A binder for this site on the methionine–tRNA ligase of Candidatus Lokiarchaeota had to grip a surface made largely of loops, rich in charged and polar side chains and short of oily ones. Such groups are comfortable in water, so covering them generally pays only when the binder offers them suitable partners. The binder here was a nanobody, numbered sequentially along its chain. Every structure and every effect on binding described below came from computation, not experiment.

Target sequence: MNIIMSSFKDFKNLDIRLAKVLECKSNPDSKSLIELKTDIGDNQTRTIVAAIKEWYSAEDLIGEYVLVAFNLPLNSIKSEGTLLAIDAEHSAVLLKPDKKYYDKIKPGMKLA

Starting nanobody: EVQLVESGGGLVQAGGSLRLSCVASGITYEMPEMAWYRQPPGNERDWVATIAFRKTYYADSVKGRFTVSRDNAKNTLYLQMNSLEPEDTATYYCWDFLNKIWGQGTLVTVSS

Predicted structure:
């Protein structure tokens, strides 16, 4: 097994935060894209475009927390971050915080 | 500045084949969803085919005859058109759903 090592500094330099989905919209002609307006704390919002429409509806997403990386390269200025998901064989599966502890989290908290 | 440039159009006899290309420049990594549209003379643009990751989608009028694919290493979207009919005569455009931009188009003329 070959392991490519990274550092704790590299991990801490990733800007991955909780974001709370406020609104969803999508172009009906698009097969995969959903545009999420997200609360990232401190009265700031970010628009995230993600290819998850086949598996997630607005009802699934609005009011929920998702994990977003804010300092990865982007294909478009129309998406202000990268939604984290598991690449399952037949779907994307979102990463969400444990609902048991929702009273201890808020938008903008960082992954550590 | 993302730009899309189509090529490969031309004059072909009915029953023939053409392969269209759409090269994307100004992007940092693969685009999540791309499509081909076509505009017959004097008509509106009609959807032809979409590729999103590993899935492809086709308008009923082209199923079984057209194939959309892409080469992410070359940032190029392809449309293989077989069994062409005069009704396929149109200017063909590629579309980037994320950046919401069109290419300039490439003319396909199918003669009887």
């Amino acid at each position: 097994m070959n392991i490519i090592m990274s550092s704790f500094k590299d991990f801490k330099n990733l800007d991955i935060r909780l974001a709370k989905v406020l609104e969803c919209k999508s172009n009906p002609d698009s097969k995969s894209l959903i545009e999420l307006k997200t609360d990232i704390g401190d009265n700031q919002t970010r628009t995230i475009v993600a290819a998850i429409k086949e598996w997630y509806s607005a009802e699934d997403l609005i009011g929920e927390y998702v994990l977003v990386a804010f300092n990865l390269p982007l294909n478009s200025i129309k998406s202000e971050g990268t939604l984290l998901a598991i690449d399952a064989e037949h779907s994307a599966v979102l990463l969400k915080p444990d609902k048991k502890y929702y009273d201890k989290i808020k938008p903008g908290m960082k992954l550590a | 500045e993302v730009q899309l440039v189509e090529s490969g159009g031309g004059l072909v006899q009915a029953g023939g084949s053409l392969r269209l290309s759409c090269v994307a420049s100004g992007i940092t990594y693969e685009m999540p969803e791309m499509a081909w549209y076509r505009q017959p003379p004097g008509n509106e643009r009609d959807w032809v085919a979409t590729i999103a990751f590993r899935k492809t989608y086709y308008a009923d009028s082209v199923k079984g005859r057209f194939t959309v694919s892409r080469d992410n290493a070359k940032n190029t979207l392809y449309l293989q058109m077989n069994s062409l009919e005069p009704e396929d005569t149109a200017t063909y455009y590629c579309w980037d759903f994320l950046n919401k931009i069109w290419g300039q188009g490439t003319l396909v003329t199918v003669s009887s």

In the starting model, the nanobody's CDR1 met target N75 and the target loop from S30 to S32. CDR2 reached target E54, and CDR3 lay against target D29, S30, N75 and S76.

The first variant combined I27F and T28I in CDR1, Y57W in CDR2 and L98H in CDR3, and predicted affinity decreased. T28 had hydrogen-bonded to target N75, Y57 had hydrogen-bonded to target E54, and L98 had rested against target V49, N75 and S76. The variant could not be placed reliably, so no single swap could be blamed, and the starting design remained the running best.

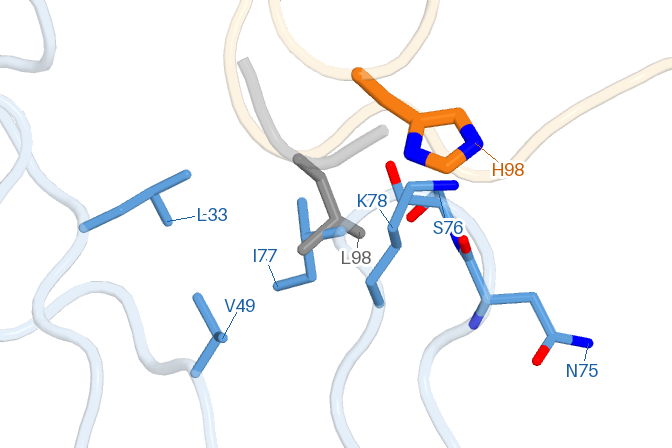
L98H near target V49, N75 and S76, with the old side chain gray, the new one orange and target residues blue. Each close-up shows one of several predicted models, with close polar atoms joined by dashes; a bond that most other predictions lack is treated as absent in the text.

F53P, alone in CDR2, was predicted to be beneficial and became the running best. The phenylalanine had touched target A51, while the proline touched both A51 and S32. Next door, binder R54 gained contact with target W55, although binder K55 lost its salt bridge to target E54 and binder P32 left target L33. Proline restricts the backbone, and it may have settled the loop into a better-fitting shape.

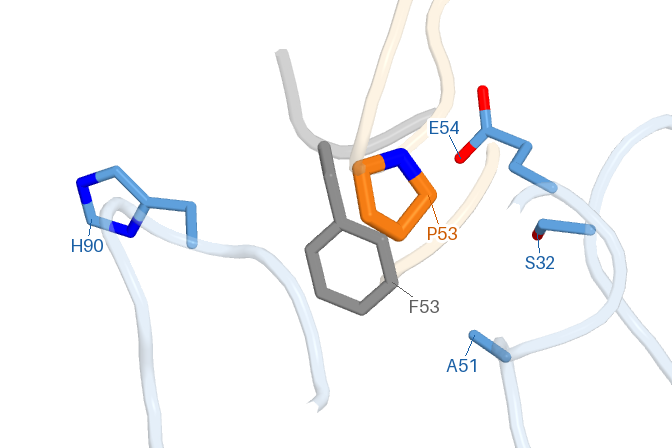
F53P near target S32 and A51, with the old binder laid onto the new pose.

Combining T28I, P32N, the reversion P53F and K100R was expected to reduce affinity, and the swaps were dropped. The restored phenylalanine now lay against target W55, D87, S91 and A92, and binder K55 regained its salt bridge. However, binder R54 lost target W55, binder T50 lost target K31, and the asparagine at 32 only grazed the surface. In CDR3, arginine at 100 left a positive charge beside target K78, just as lysine had.

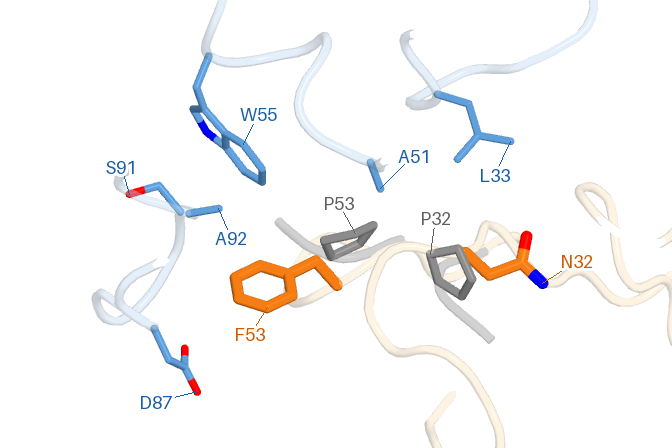
P53F and P32N among target L33, A51, W55 and D87, with the old binder laid onto the new pose.

The CDR1 pair Y29S and E33Q was computed to be strongly unfavorable, leaving the running best unchanged. Y29 had leaned on target N75 and hydrogen-bonded to its backbone. E33 had bonded to the side chains of target S30 and S32 and the backbone of K31 and S32. Glutamine keeps the size of glutamate but lacks the charge that suits such a cluster of donors. That may have mattered, though the variant had no trustworthy pose and Y29S could have contributed.

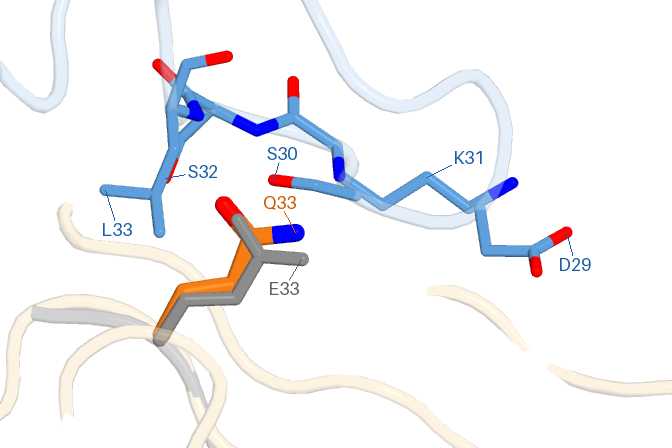
E33Q beside target S30, K31 and S32, with the variant laid onto the earlier pose.

With I27Q, E30I, A52T and K100E, predicted affinity increased, and all four were carried forward. In CDR2, A52 had only brushed the target, whereas threonine sat against target S32 and E54 and hydrogen-bonded to the latter. In CDR3, K100E replaced a like-charge pairing with a salt bridge to target K78. The CDR1 swaps added less: Q27 skimmed target N75, and I30 bonded to it through its own backbone. The new hydroxyl and reversed charge were plausible sources of the gain, but neither was tested alone.

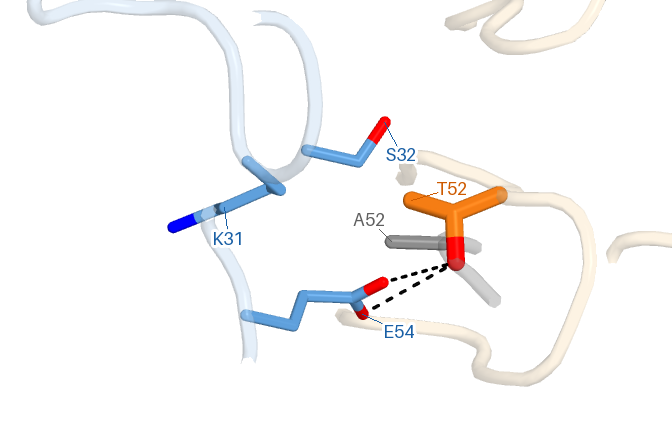
A52T next to target K31, S32 and E54.

A variant carrying Y29L, I30F, Y57D and E100D was predicted to be highly deleterious and was set aside, with no dependable placement on the target. Y29 and I30 had both contacted target N75. Y57 had lain against target K31 and hydrogen-bonded to target E54, where an aspartate could bring acid close to acid. Aspartate at 100 kept the charge but shortened the reach toward target K78.

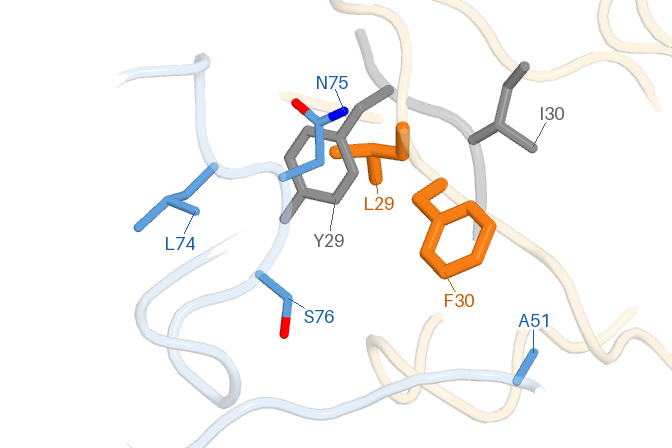
Y29L and I30F near target L74, N75 and S76.

K55N in CDR2 with F97L in CDR3 was expected to reduce affinity sharply, and neither was kept. K55 had touched target E54, and the ring of F97 had covered target D29 and S30. Losing a positive charge near an acid, or a flat face against the loop, could each have been costly, but the model was too uncertain to distinguish them.

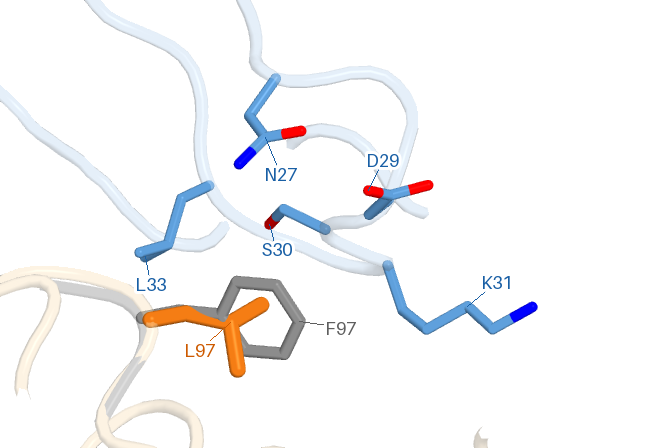
F97L by target D29 and S30, with the variant laid onto the earlier pose.

E33H on its own caused a large drop in predicted affinity and was discarded. The glutamate had been hydrogen-bonding along target S30 to L33, and with histidine no convincing complex emerged. A mostly neutral ring probably could not replace a carboxylate that accepted bonds from both serine hydroxyls and backbone amides.

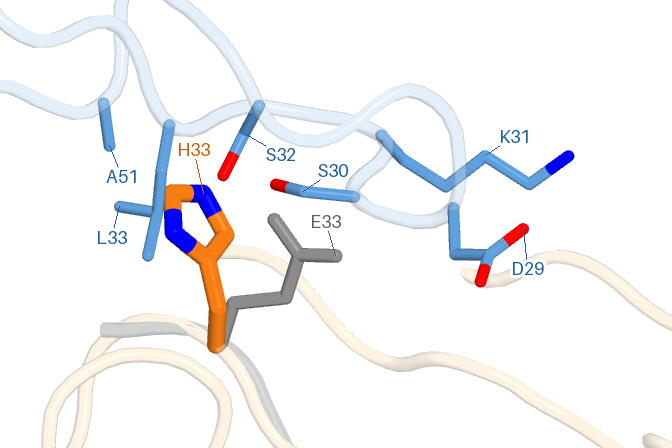
E33H facing target S30 to L33, with the variant laid onto the earlier pose.

P32G in CDR1 together with R54K in CDR2 was computed to be favorable, giving a new running best. Lysine preserved the arginine's salt bridge to target D87, its bond to the backbone of A88 and its contacts with W55, H90 and S91, giving up the bond to the S91 backbone. Glycine lost the proline's contact with target L33, and binder Y29 and E33 also shed some contacts. Meanwhile, binder L98 formed a backbone-to-backbone hydrogen bond with target I77, which binder E100 now touched too. The pair may have let CDR3 seat more closely.

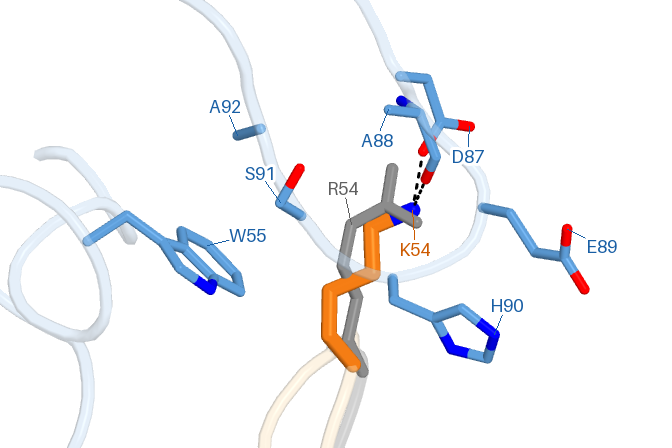
R54K among target W55, D87, A88, H90 and S91.

T52N with L98H was predicted to be strongly deleterious, so the running best stood. Asparagine kept the hydrogen bond to target E54 but lost the threonine's snug contact with S32 and E54. Histidine retained the leucine's contacts and even added a backbone hydrogen bond to target S76. The contacts explained the size of the loss poorly, though placing a polar ring against target L33 may have carried a cost.

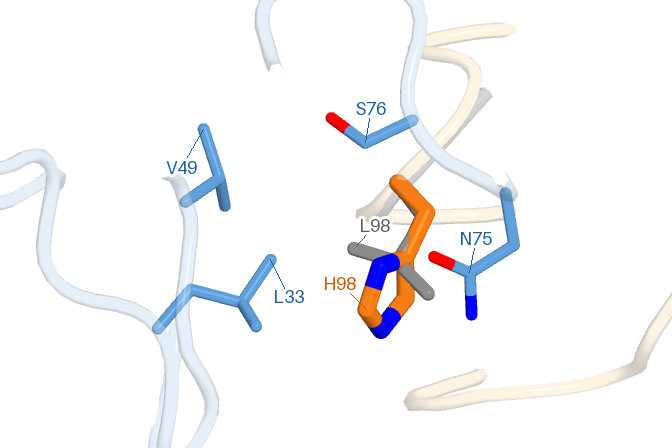
L98H near target L33, V49, N75 and S76.

For T50Q with K54L, predicted affinity fell steeply, and both were rejected. Glutamine at 50 stayed against target K31 and added a bond to the backbone of target D29, but framework residue W47 lost its contact with that lysine. Leucine at 54 still touched target W55 and H90, yet could not pair with D87 or bond to A88. This suggested that the position needed a charged tip as well as a hydrocarbon stem, although T50Q clouded the comparison.

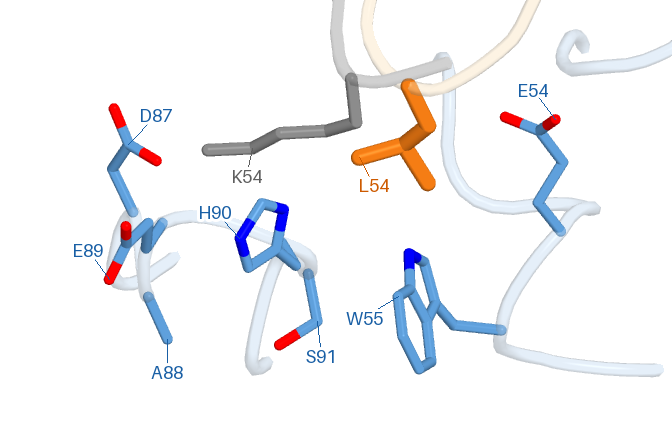
K54L near target W55, D87, A88 and H90.

E33H, now made on the design containing G32 and K54, was computed to be very unfavorable and was not retained. The glutamate's bonds to target S30, K31 and S32 were at stake, and the variant again lacked a credible pose. The need for glutamate appeared to persist even with a flexible glycine beside it.

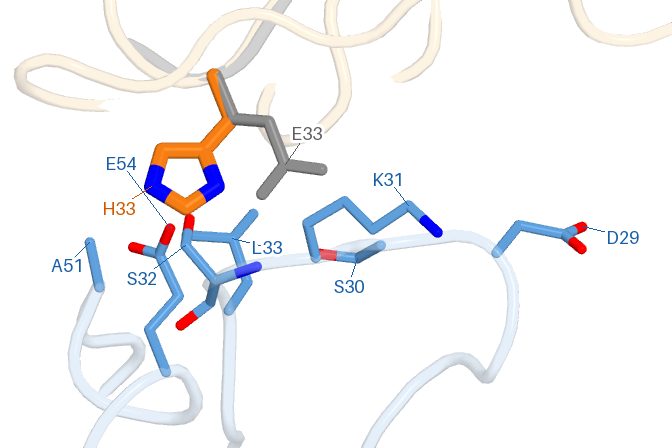
E33H beside target S30, K31 and S32, with the variant laid onto the earlier pose.

Making I30F, T52Y, P53Y and K54R together was expected to reduce affinity greatly, and the running best was kept. Arginine had already served at 54, so it was a less likely culprit than the new rings. T52 had fitted closely against target S32 and E54, and adjacent tyrosines may have crowded that spot, but no reliable structure was available to show it.

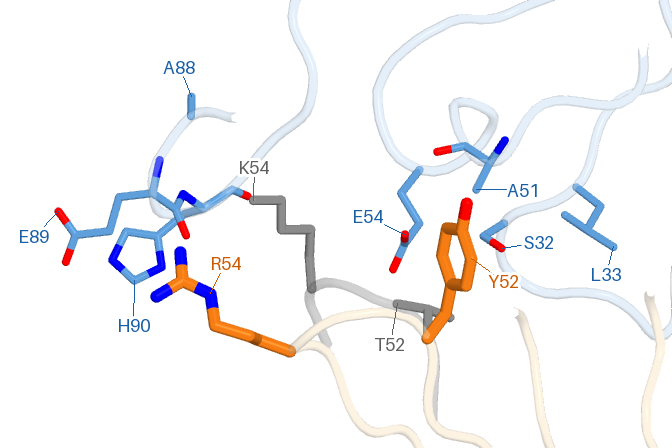
K54R and T52Y near target S32, E54, A88 and H90, with the variant laid onto the earlier pose.

The CDR2 swaps K55Y and Y57N were predicted to be severely deleterious and went no further. K55 had made only glancing contact with target E54 and W55, whereas Y57 had spanned target K31 and E54 and hydrogen-bonded to the acid. Asparagine was probably too short to do both jobs, although the pose was unresolved and Y57 had never been changed alone.

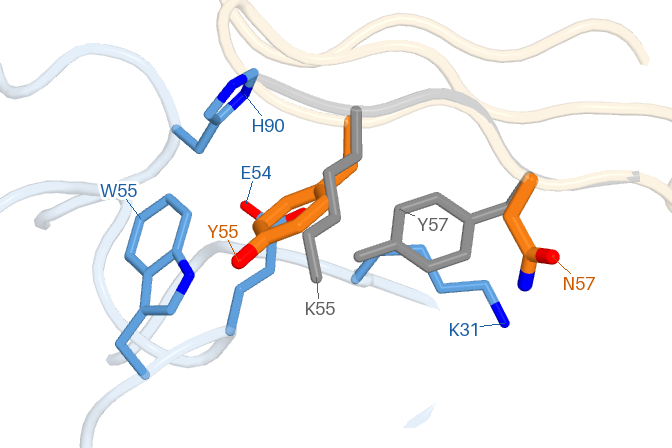
Y57N and K55Y near target K31, E54 and W55, with the variant laid onto the earlier pose.

M34R in CDR1 lowered predicted affinity substantially and was not adopted. Neither side chain made lasting contact with the target, yet binder K54 shifted toward target E54 and lost its hold on D87, A88 and H90. This position usually points into the nanobody core, so a buried charge may have disturbed the neighboring loops.

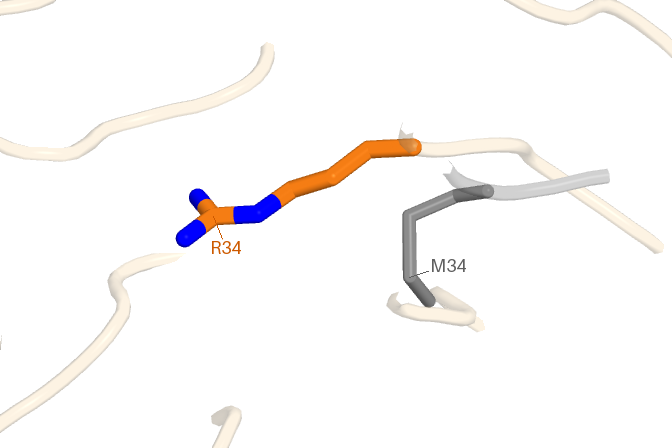
M34R, with no target residue close enough to be drawn.

F97M was computed to be markedly unfavorable, and the running best stayed as it was. Methionine kept contact with target S30 and reached L33, but left D29, while binder L98 lost its backbone bond to target I77. The rigid ring may have both covered the target loop and held CDR3 in register.

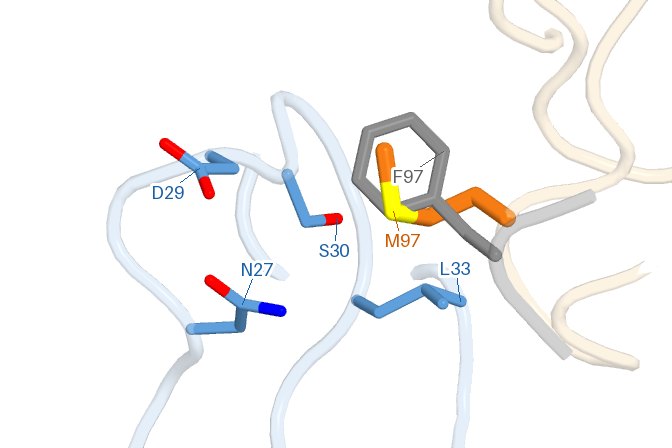
F97M near target D29, S30 and L33.

The best design overall carried I27Q, E30I, P32G, A52T, F53P, R54K and K100E. It was predicted to bind far better than the starting nanobody, with moderate confidence in the modelled interface.

Final nanobody: EVQLVESGGGLVQAGGSLRLSCVASGQTYIMGEMAWYRQPPGNERDWVATITPKKTYYADSVKGRFTVSRDNAKNTLYLQMNSLEPEDTATYYCWDFLNEIWGQGTLVTVSS

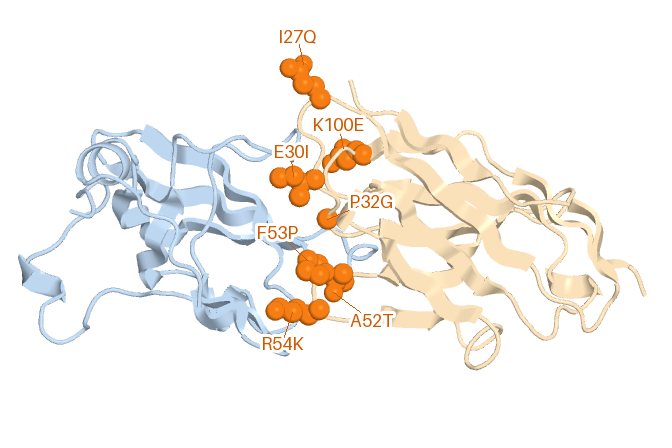
The whole final complex, with the target pale blue, the binder pale orange and side chains that differ from the start as orange spheres.

For this target, the predictions favored a binder that surrounded the target's D29 to S32 loop and matched the charges on either side. The clearest preferences were for glutamate at binder position 33, bonding into that loop, and phenylalanine at 97, lying against it. Binder W47, T50 and Y57 enclosed target K31, while the hydroxyls of T52 and Y57 served target E54, with proline preferred to phenylalanine at 53. Evidence from combined swaps also favored a long positive side chain at 54 for target D87, glutamate at 100 for target K78, and leucine at 98 beside target L33. The predictions argued against histidine at 33, methionine at 97 and arginine at 34, and, less conclusively, against bulky rings at 52 and 53, replacing Y57, or facing target K78 with another positive charge.